Biochemist: The site on bacterial ribosomal protein bL9 mixes exposed strands, greasy side chains and charged groups. How does a 64-residue helical minibinder cover the nonpolar parts without stranding the polar ones?

The target sequence is MRVILRTDVPKLGKTGEICEVSAGYARNFLLPQHLAYPATPGAEAKVADEQRIKQRRVEKEHRSLLELAGQLRDVSLTIAVTVGAQDQLYGSVNEREIVEALKQEYSIELEEKNLKLEEPIRQLGVYRVPVRLAENVESMVTVWVVKSDGQHQS

The starting binder is SKARYERMKKLIVRMMESLQRMLEELERSGDDSPRARELKRQLRDLIDELARLKKEVIRAMKQQ

Structure prediction before any mutation:
Amino acid sequence: MRVILRTDVPKLGKTGEICEVSAGYARNFLLPQHLAYPATPGAEAKVADEQRIKQRRVEKEHRSLLELAGQLRDVSLTIAVTVGAQDQLYGSVNEREIVEALKQEYSIELEEKNLKLEEPIRQLGVYRVPVRLAENVESMVTVWVVKSDGQHQS
Amino acid sequence: SKARYERMKKLIVRMMESLQRMLEELERSGDDSPRARELKRQLRDLIDELARLKKEVIRAMKQQ
């Protein structure tokens, strides 16, 4: 007897899977406890349609992330900082400043967890900061840490 | 127009990158003469000025 699982059933399958089981197991356990429903031809067709729609959404989302990854490789951010002797920063540039600069300069919204900055930036210079958008979608942004205007005039 | 400002922004970035490459080459040379130190300072100042100009272009884009 073929059934469609409503929930994960240990040693049988996961939610939405079609399983072949004994009729007794279905009628005495799975169906009465609402763990599954009969896999009629109509129910199987509906599950197949839902899986196709889900797969198309996953593929579209993946393409959108790849496009964003390409855009990020062309990003060049400027973060102006106050420095002390020998161009050491009084503070640091971290993921928060980079996320804010991305939003301000490029209208790109990322989360801090997407940036793979090993340590806060404490020196002037140019940095290539890795970005992870998904497990299999990675990119980078270029960050220029420069002196604030007017720092040496006082 | 917005497209003009985008081109200006990209040009400024290319100029900054060119100046950065020159600065890095000079640093790799190991030349620590007073002339070399002055050139490095001038390159850094130009990069900083271009960075400020880029921010002005971005502000102008947002007011459009």

Structural biologist: Its first helix lies against target S76, V126 and W144, while its second reaches T78, Q104, E105 and the stretch from V146 to D149. Every structure and outcome here is computed, and no affinity is measured. Each trial is compared with the parent, the best design so far.

Biochemist: What happens with A51S and R52L?

Structural biologist: Predicted binding is much weaker. In the parent, binder A51 rests on target V146 and R52 forms a salt bridge with target D149. The variant has no reliable docked arrangement. Losing the charge pair or putting a hydroxyl beside valine could each be responsible.

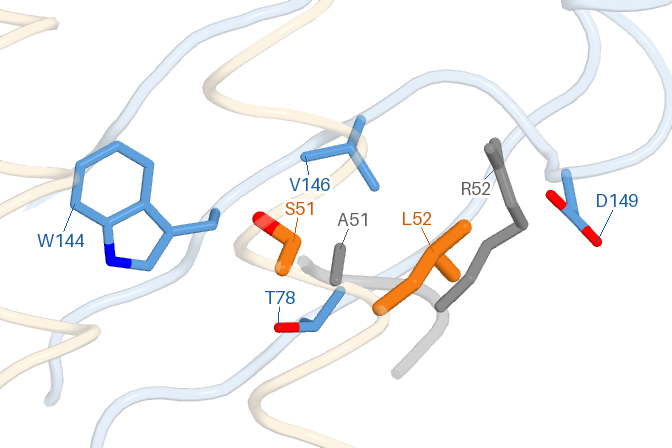
A51S and R52L near target V146 and D149, with old side chains gray, new ones orange and target residues blue. Each close-up shows one of several predicted models, with close polar atoms joined by dashes; the text counts only contacts that most of the models share.

Biochemist: And K55L with I58V, on the second helix?

Structural biologist: The pair is expected to enhance affinity and becomes the parent. The new residues keep the old partners, target T78 for L55 and E105 for V58, and binder R52 gains a hydrogen bond to the target's K147 backbone. Leucine may suit threonine's methyl group better than lysine does, but neither edit is isolated.

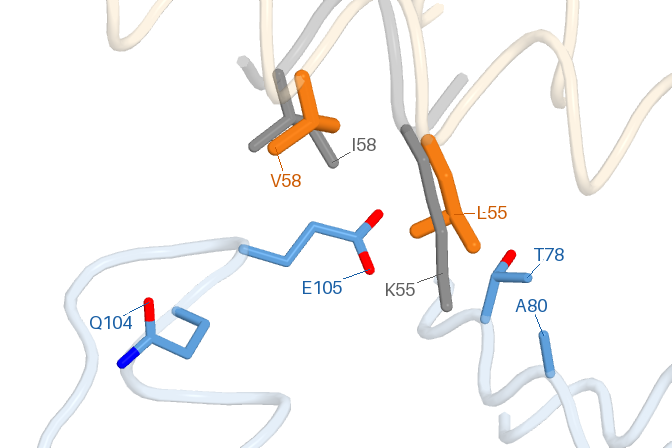
K55L and I58V with target T78 and E105.

Biochemist: What about E17V and R52E?

Structural biologist: They come out behind in the prediction. Binder position 17 only grazes target W144 either way. E52 loses the bond to the K147 backbone and brings negative charge close to target D149, so repulsion is a plausible cause.

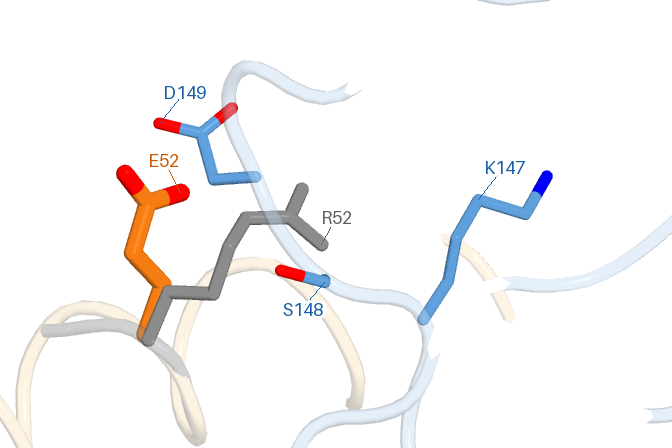
R52E beside target K147, S148 and D149.

Biochemist: How does L55W fare?

Structural biologist: It is expected to hurt. Leucine sits against target T78, whereas tryptophan finds no lasting partner, and binder R52 loses its backbone hydrogen bond. The large ring may fit poorly here.

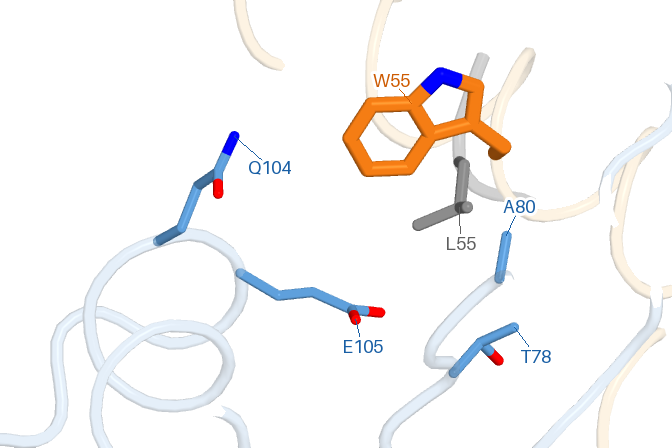
L55W near target T78, Q104 and E105.

Biochemist: What does K9R do on the first helix?

Structural biologist: Predicted binding is stronger, and the edit is carried forward. Lysine forms a salt bridge with target E105; arginine instead hydrogen-bonds to that residue's backbone, still lying against Y106. Binder A51 also gains contact with target T78. Arginine's longer reach and spread of donors probably suit the backbone carbonyl.

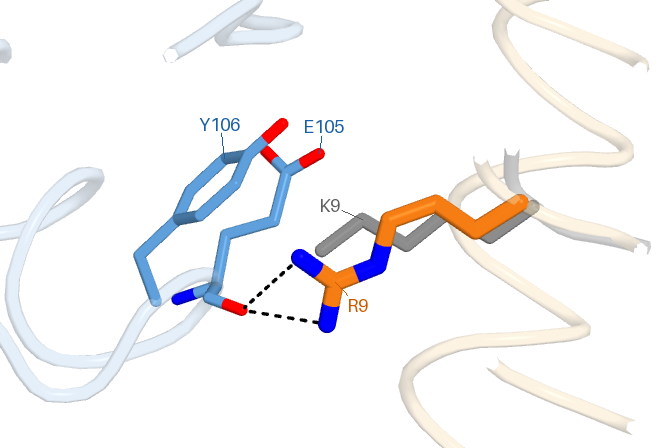
K9R with target E105 and Y106.

Biochemist: And the isomer swap L55I?

Structural biologist: It is expected to reduce affinity. In this parent L55 touches target T78 and E105, but isoleucine keeps only T78. Binder D48 also loses target V146, and A51 loses T78. Branching nearer the backbone may alter how the helix settles.

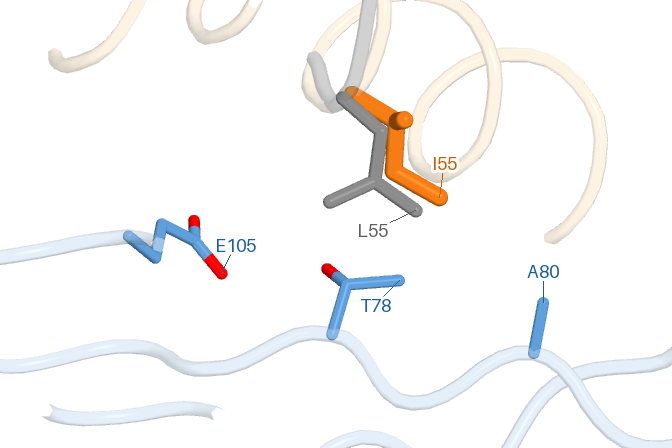
L55I near target T78 and E105.

Biochemist: What about V13L with Q20Y?

Structural biologist: The combination comes out behind in the prediction. Binder position 13 still meets target S76, and position 20 still covers V126 and W144, but A51 loses T78. The added bulk may shift the binder, though either edit could be the cause.

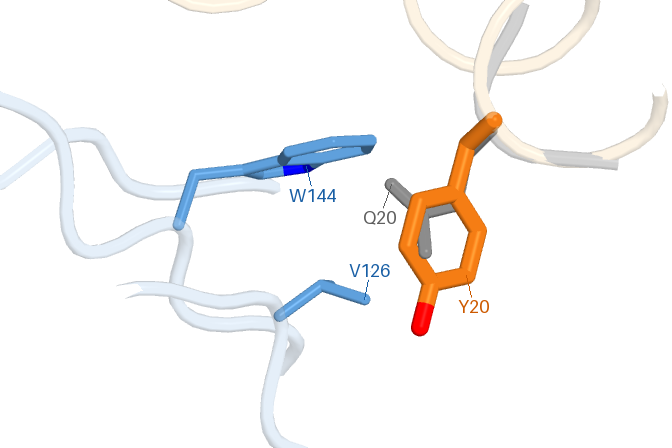
Q20Y with target V126 and W144.

Biochemist: How about M16Y, beside the target's tryptophan?

Structural biologist: Predicted binding is weaker. Tyrosine keeps methionine's contact with target W144 and adds a hydrogen bond to S76, so the contacts don't explain the result. Perhaps flexible methionine molds to the ring better.

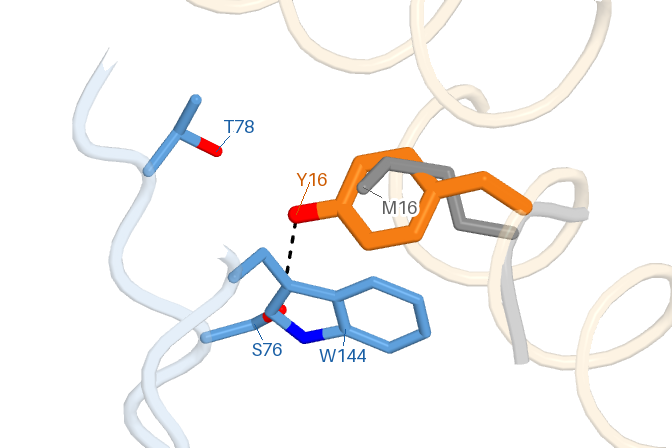
M16Y among target S76, T78 and W144.

Biochemist: And R9W?

Structural biologist: It is expected to hurt badly. Tryptophan still lies against target Y106 but loses arginine's hydrogen bond to the E105 backbone. The contacts of binder D48 with V146 and A51 with T78 also disappear. This suggests that the position needs a long, positive donor more than a ring.

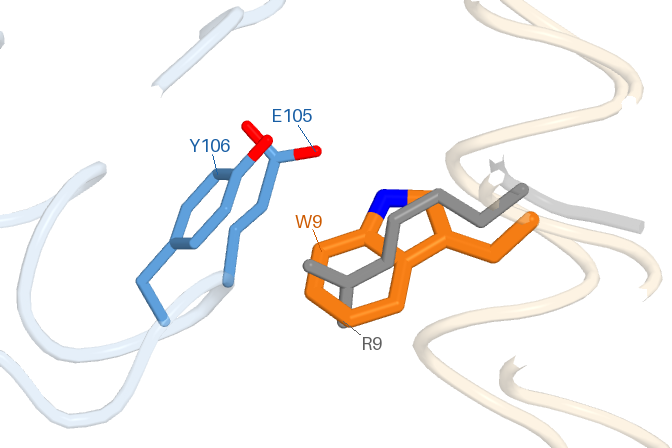
R9W beside target E105 and Y106.

Biochemist: What comes of V13I with A51G?

Structural biologist: They are expected to help and form the new parent. I13 keeps valine's contact with target S76. G51 only brushes T78 and V146, which alanine rests against, while binder D48 gains contact with target K147. Removing a methyl might let the helix nestle closer, but the two edits can't be separated.

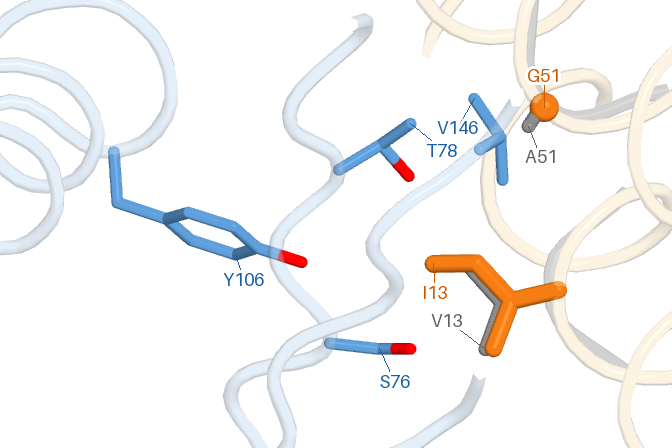
V13I and A51G with target S76, T78 and V146.

Biochemist: What does K54N do?

Structural biologist: Predicted binding is essentially unchanged, so the parent stays. Lysine hydrogen-bonds to target T78 and the S76 backbone and forms a salt bridge with E105. Asparagine keeps only the T78 bond. The other interactions seem dispensable, perhaps because water competes for them.

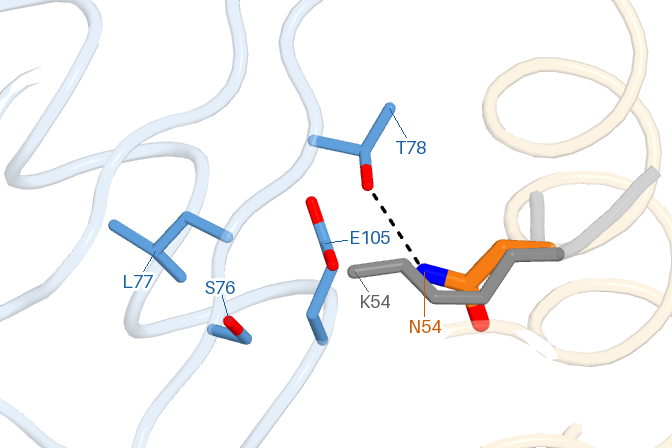
K54N near target S76, T78 and E105.

Biochemist: And L55W in the current parent?

Structural biologist: It again comes out behind in the prediction. This time tryptophan hydrogen-bonds to the target's T78 backbone and touches T78, Q104 and E105, where leucine meets only T78. The contacts don't account for the loss, and having more of them need not mean a better fit.

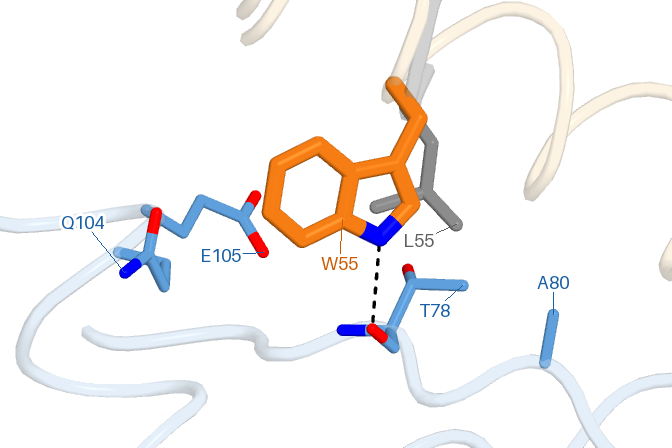
L55W with target T78, Q104 and E105.

Biochemist: What about I13S?

Structural biologist: It is expected to reduce affinity. Isoleucine presses against target S76, which serine scarcely reaches. Even opposite a polar residue, nonpolar bulk appears useful for filling the gap.

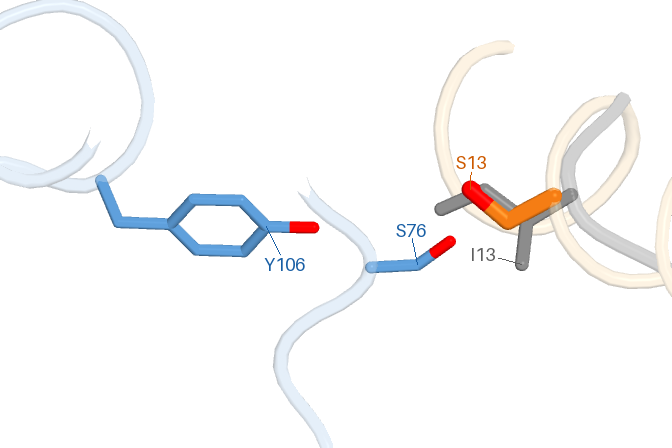
I13S near target S76 and Y106.

Biochemist: And E56D?

Structural biologist: The prediction hardly moves, and E56 stays. Neither acid has a persistent target contact, so shortening the side chain presumably matters little.

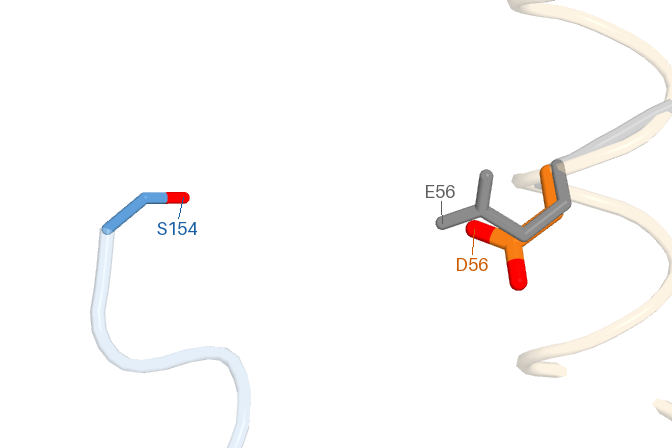
E56D shown with target S154.

Biochemist: How does K54Y fare?

Structural biologist: Predicted binding is far weaker. Tyrosine keeps the bond to the target's S76 backbone, lies against T78 and E105, and hydrogen-bonds to E105 and Y106. It gives up the salt bridge and the T78 hydrogen bond. Since asparagine manages without the salt bridge, ring bulk or the lost T78 bond is the likelier cause.

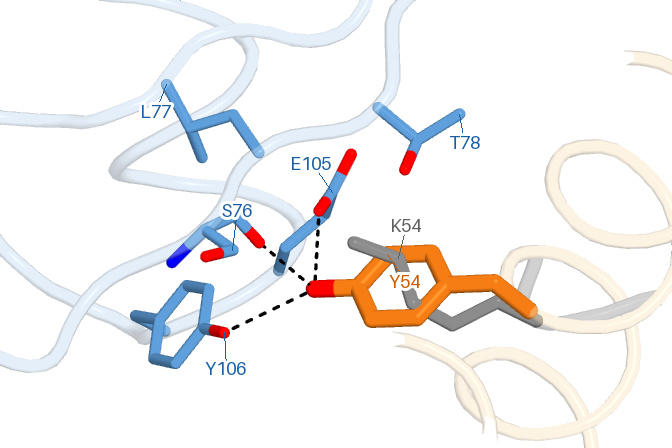
K54Y among target S76, T78, E105 and Y106.

Biochemist: What about K54G with V58Y?

Structural biologist: They are expected to reduce affinity sharply. No dependable pose emerges, so the new contacts are unknown. Glycine has no side chain to bond with target T78, and tyrosine might crowd the spot where V58 meets E105.

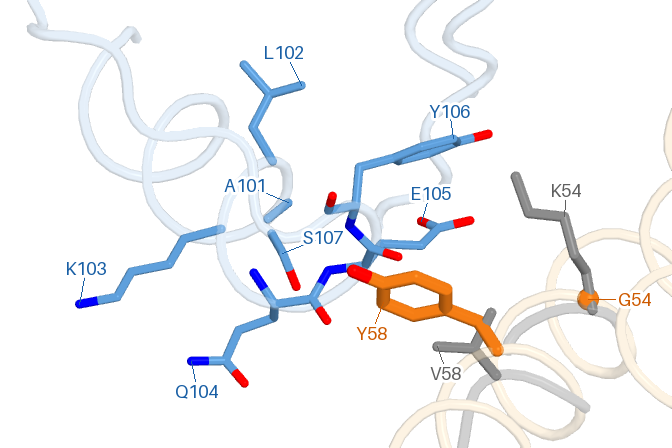
K54G and V58Y laid onto the parent's pose, near target Q104, E105 and Y106.

Biochemist: And E17K with L55F?

Structural biologist: The pair comes out far behind in the prediction. Binder position 17 stays peripheral, skimming target W144 and now S76. F55 loses leucine's contact with T78, and binder R9 loses its bond to the E105 backbone. This echoes the tryptophan results at 55, although the charge reversal may contribute.

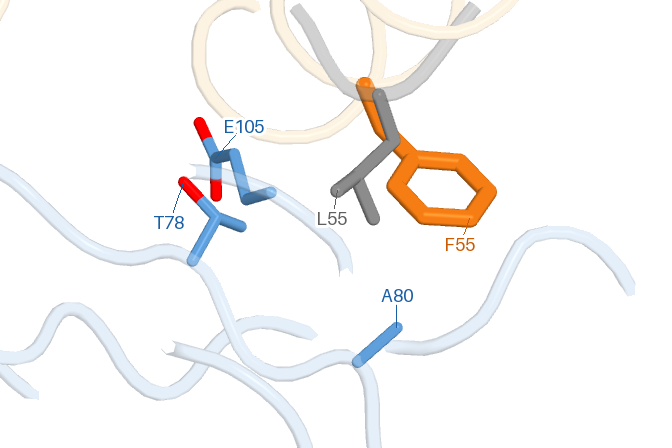
L55F near target T78 and E105.

Biochemist: What happens with D48E and K54F?

Structural biologist: They are expected to hurt greatly, and the variant has no convincing placement. In the parent, binder D48 lies against target V146 and K147. Glutamate might disturb that fit, while phenylalanine can make none of K54's hydrogen bonds.

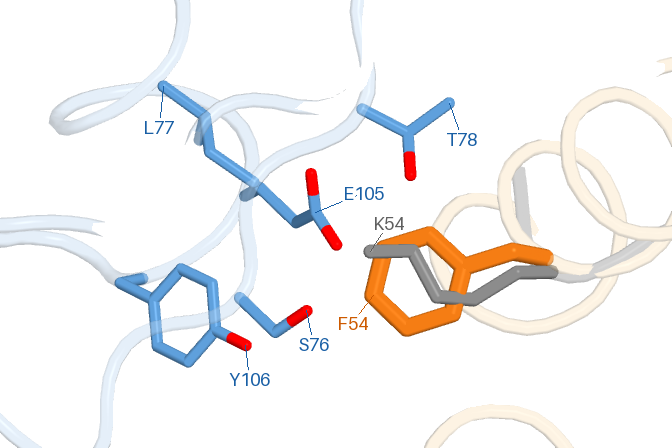
K54F laid onto the parent's pose, near target S76, T78 and E105.

Biochemist: Which design is best overall?

Structural biologist: The one carrying K9R, V13I, A51G, K55L and I58V. Its predicted binding is far stronger than the starting binder's, and its interface is modelled with confidence.

Its sequence is SKARYERMRKLIIRMMESLQRMLEELERSGDDSPRARELKRQLRDLIDELGRLKLEVVRAMKQQ

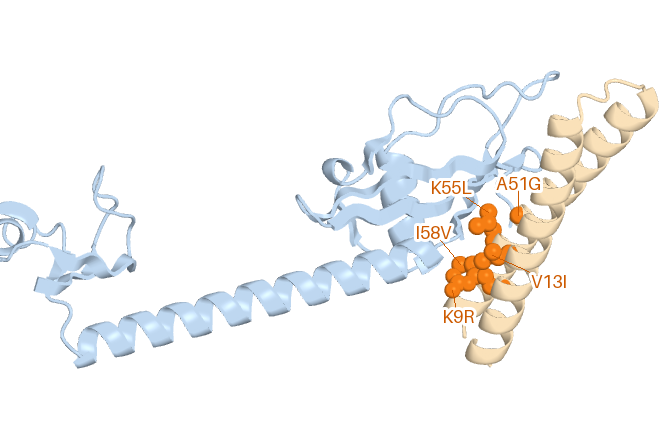
The final complex, with the target pale blue, the binder pale orange and side chains that differ from the start as orange spheres.

Biochemist: So what does this target want from a binder?

Structural biologist: The predictions favor modest nonpolar side chains flanked by polar donors. On the binder's first helix, that means arginine at 9 for the target's E105 backbone and Y106, isoleucine at 13 against S76, and methionine at 16 on W144. Binder Q20 and I47 complete the cover of W144.

On the second helix, they favor leucine at 55 against target T78, and lysine or asparagine at 54 to hydrogen-bond with it. Binder D48 and R52 meet the stretch from V146 to D149, and K62 bonds to Q104. G51 and V58 belong to the favored design, though each arrives with another edit.

The predictions argue against aromatic rings at 9, 16, 54 and 55, isoleucine at 55 and serine at 13. With less certainty, because those edits come in pairs, they also discourage removing the positive charge at 52, opposite target D149.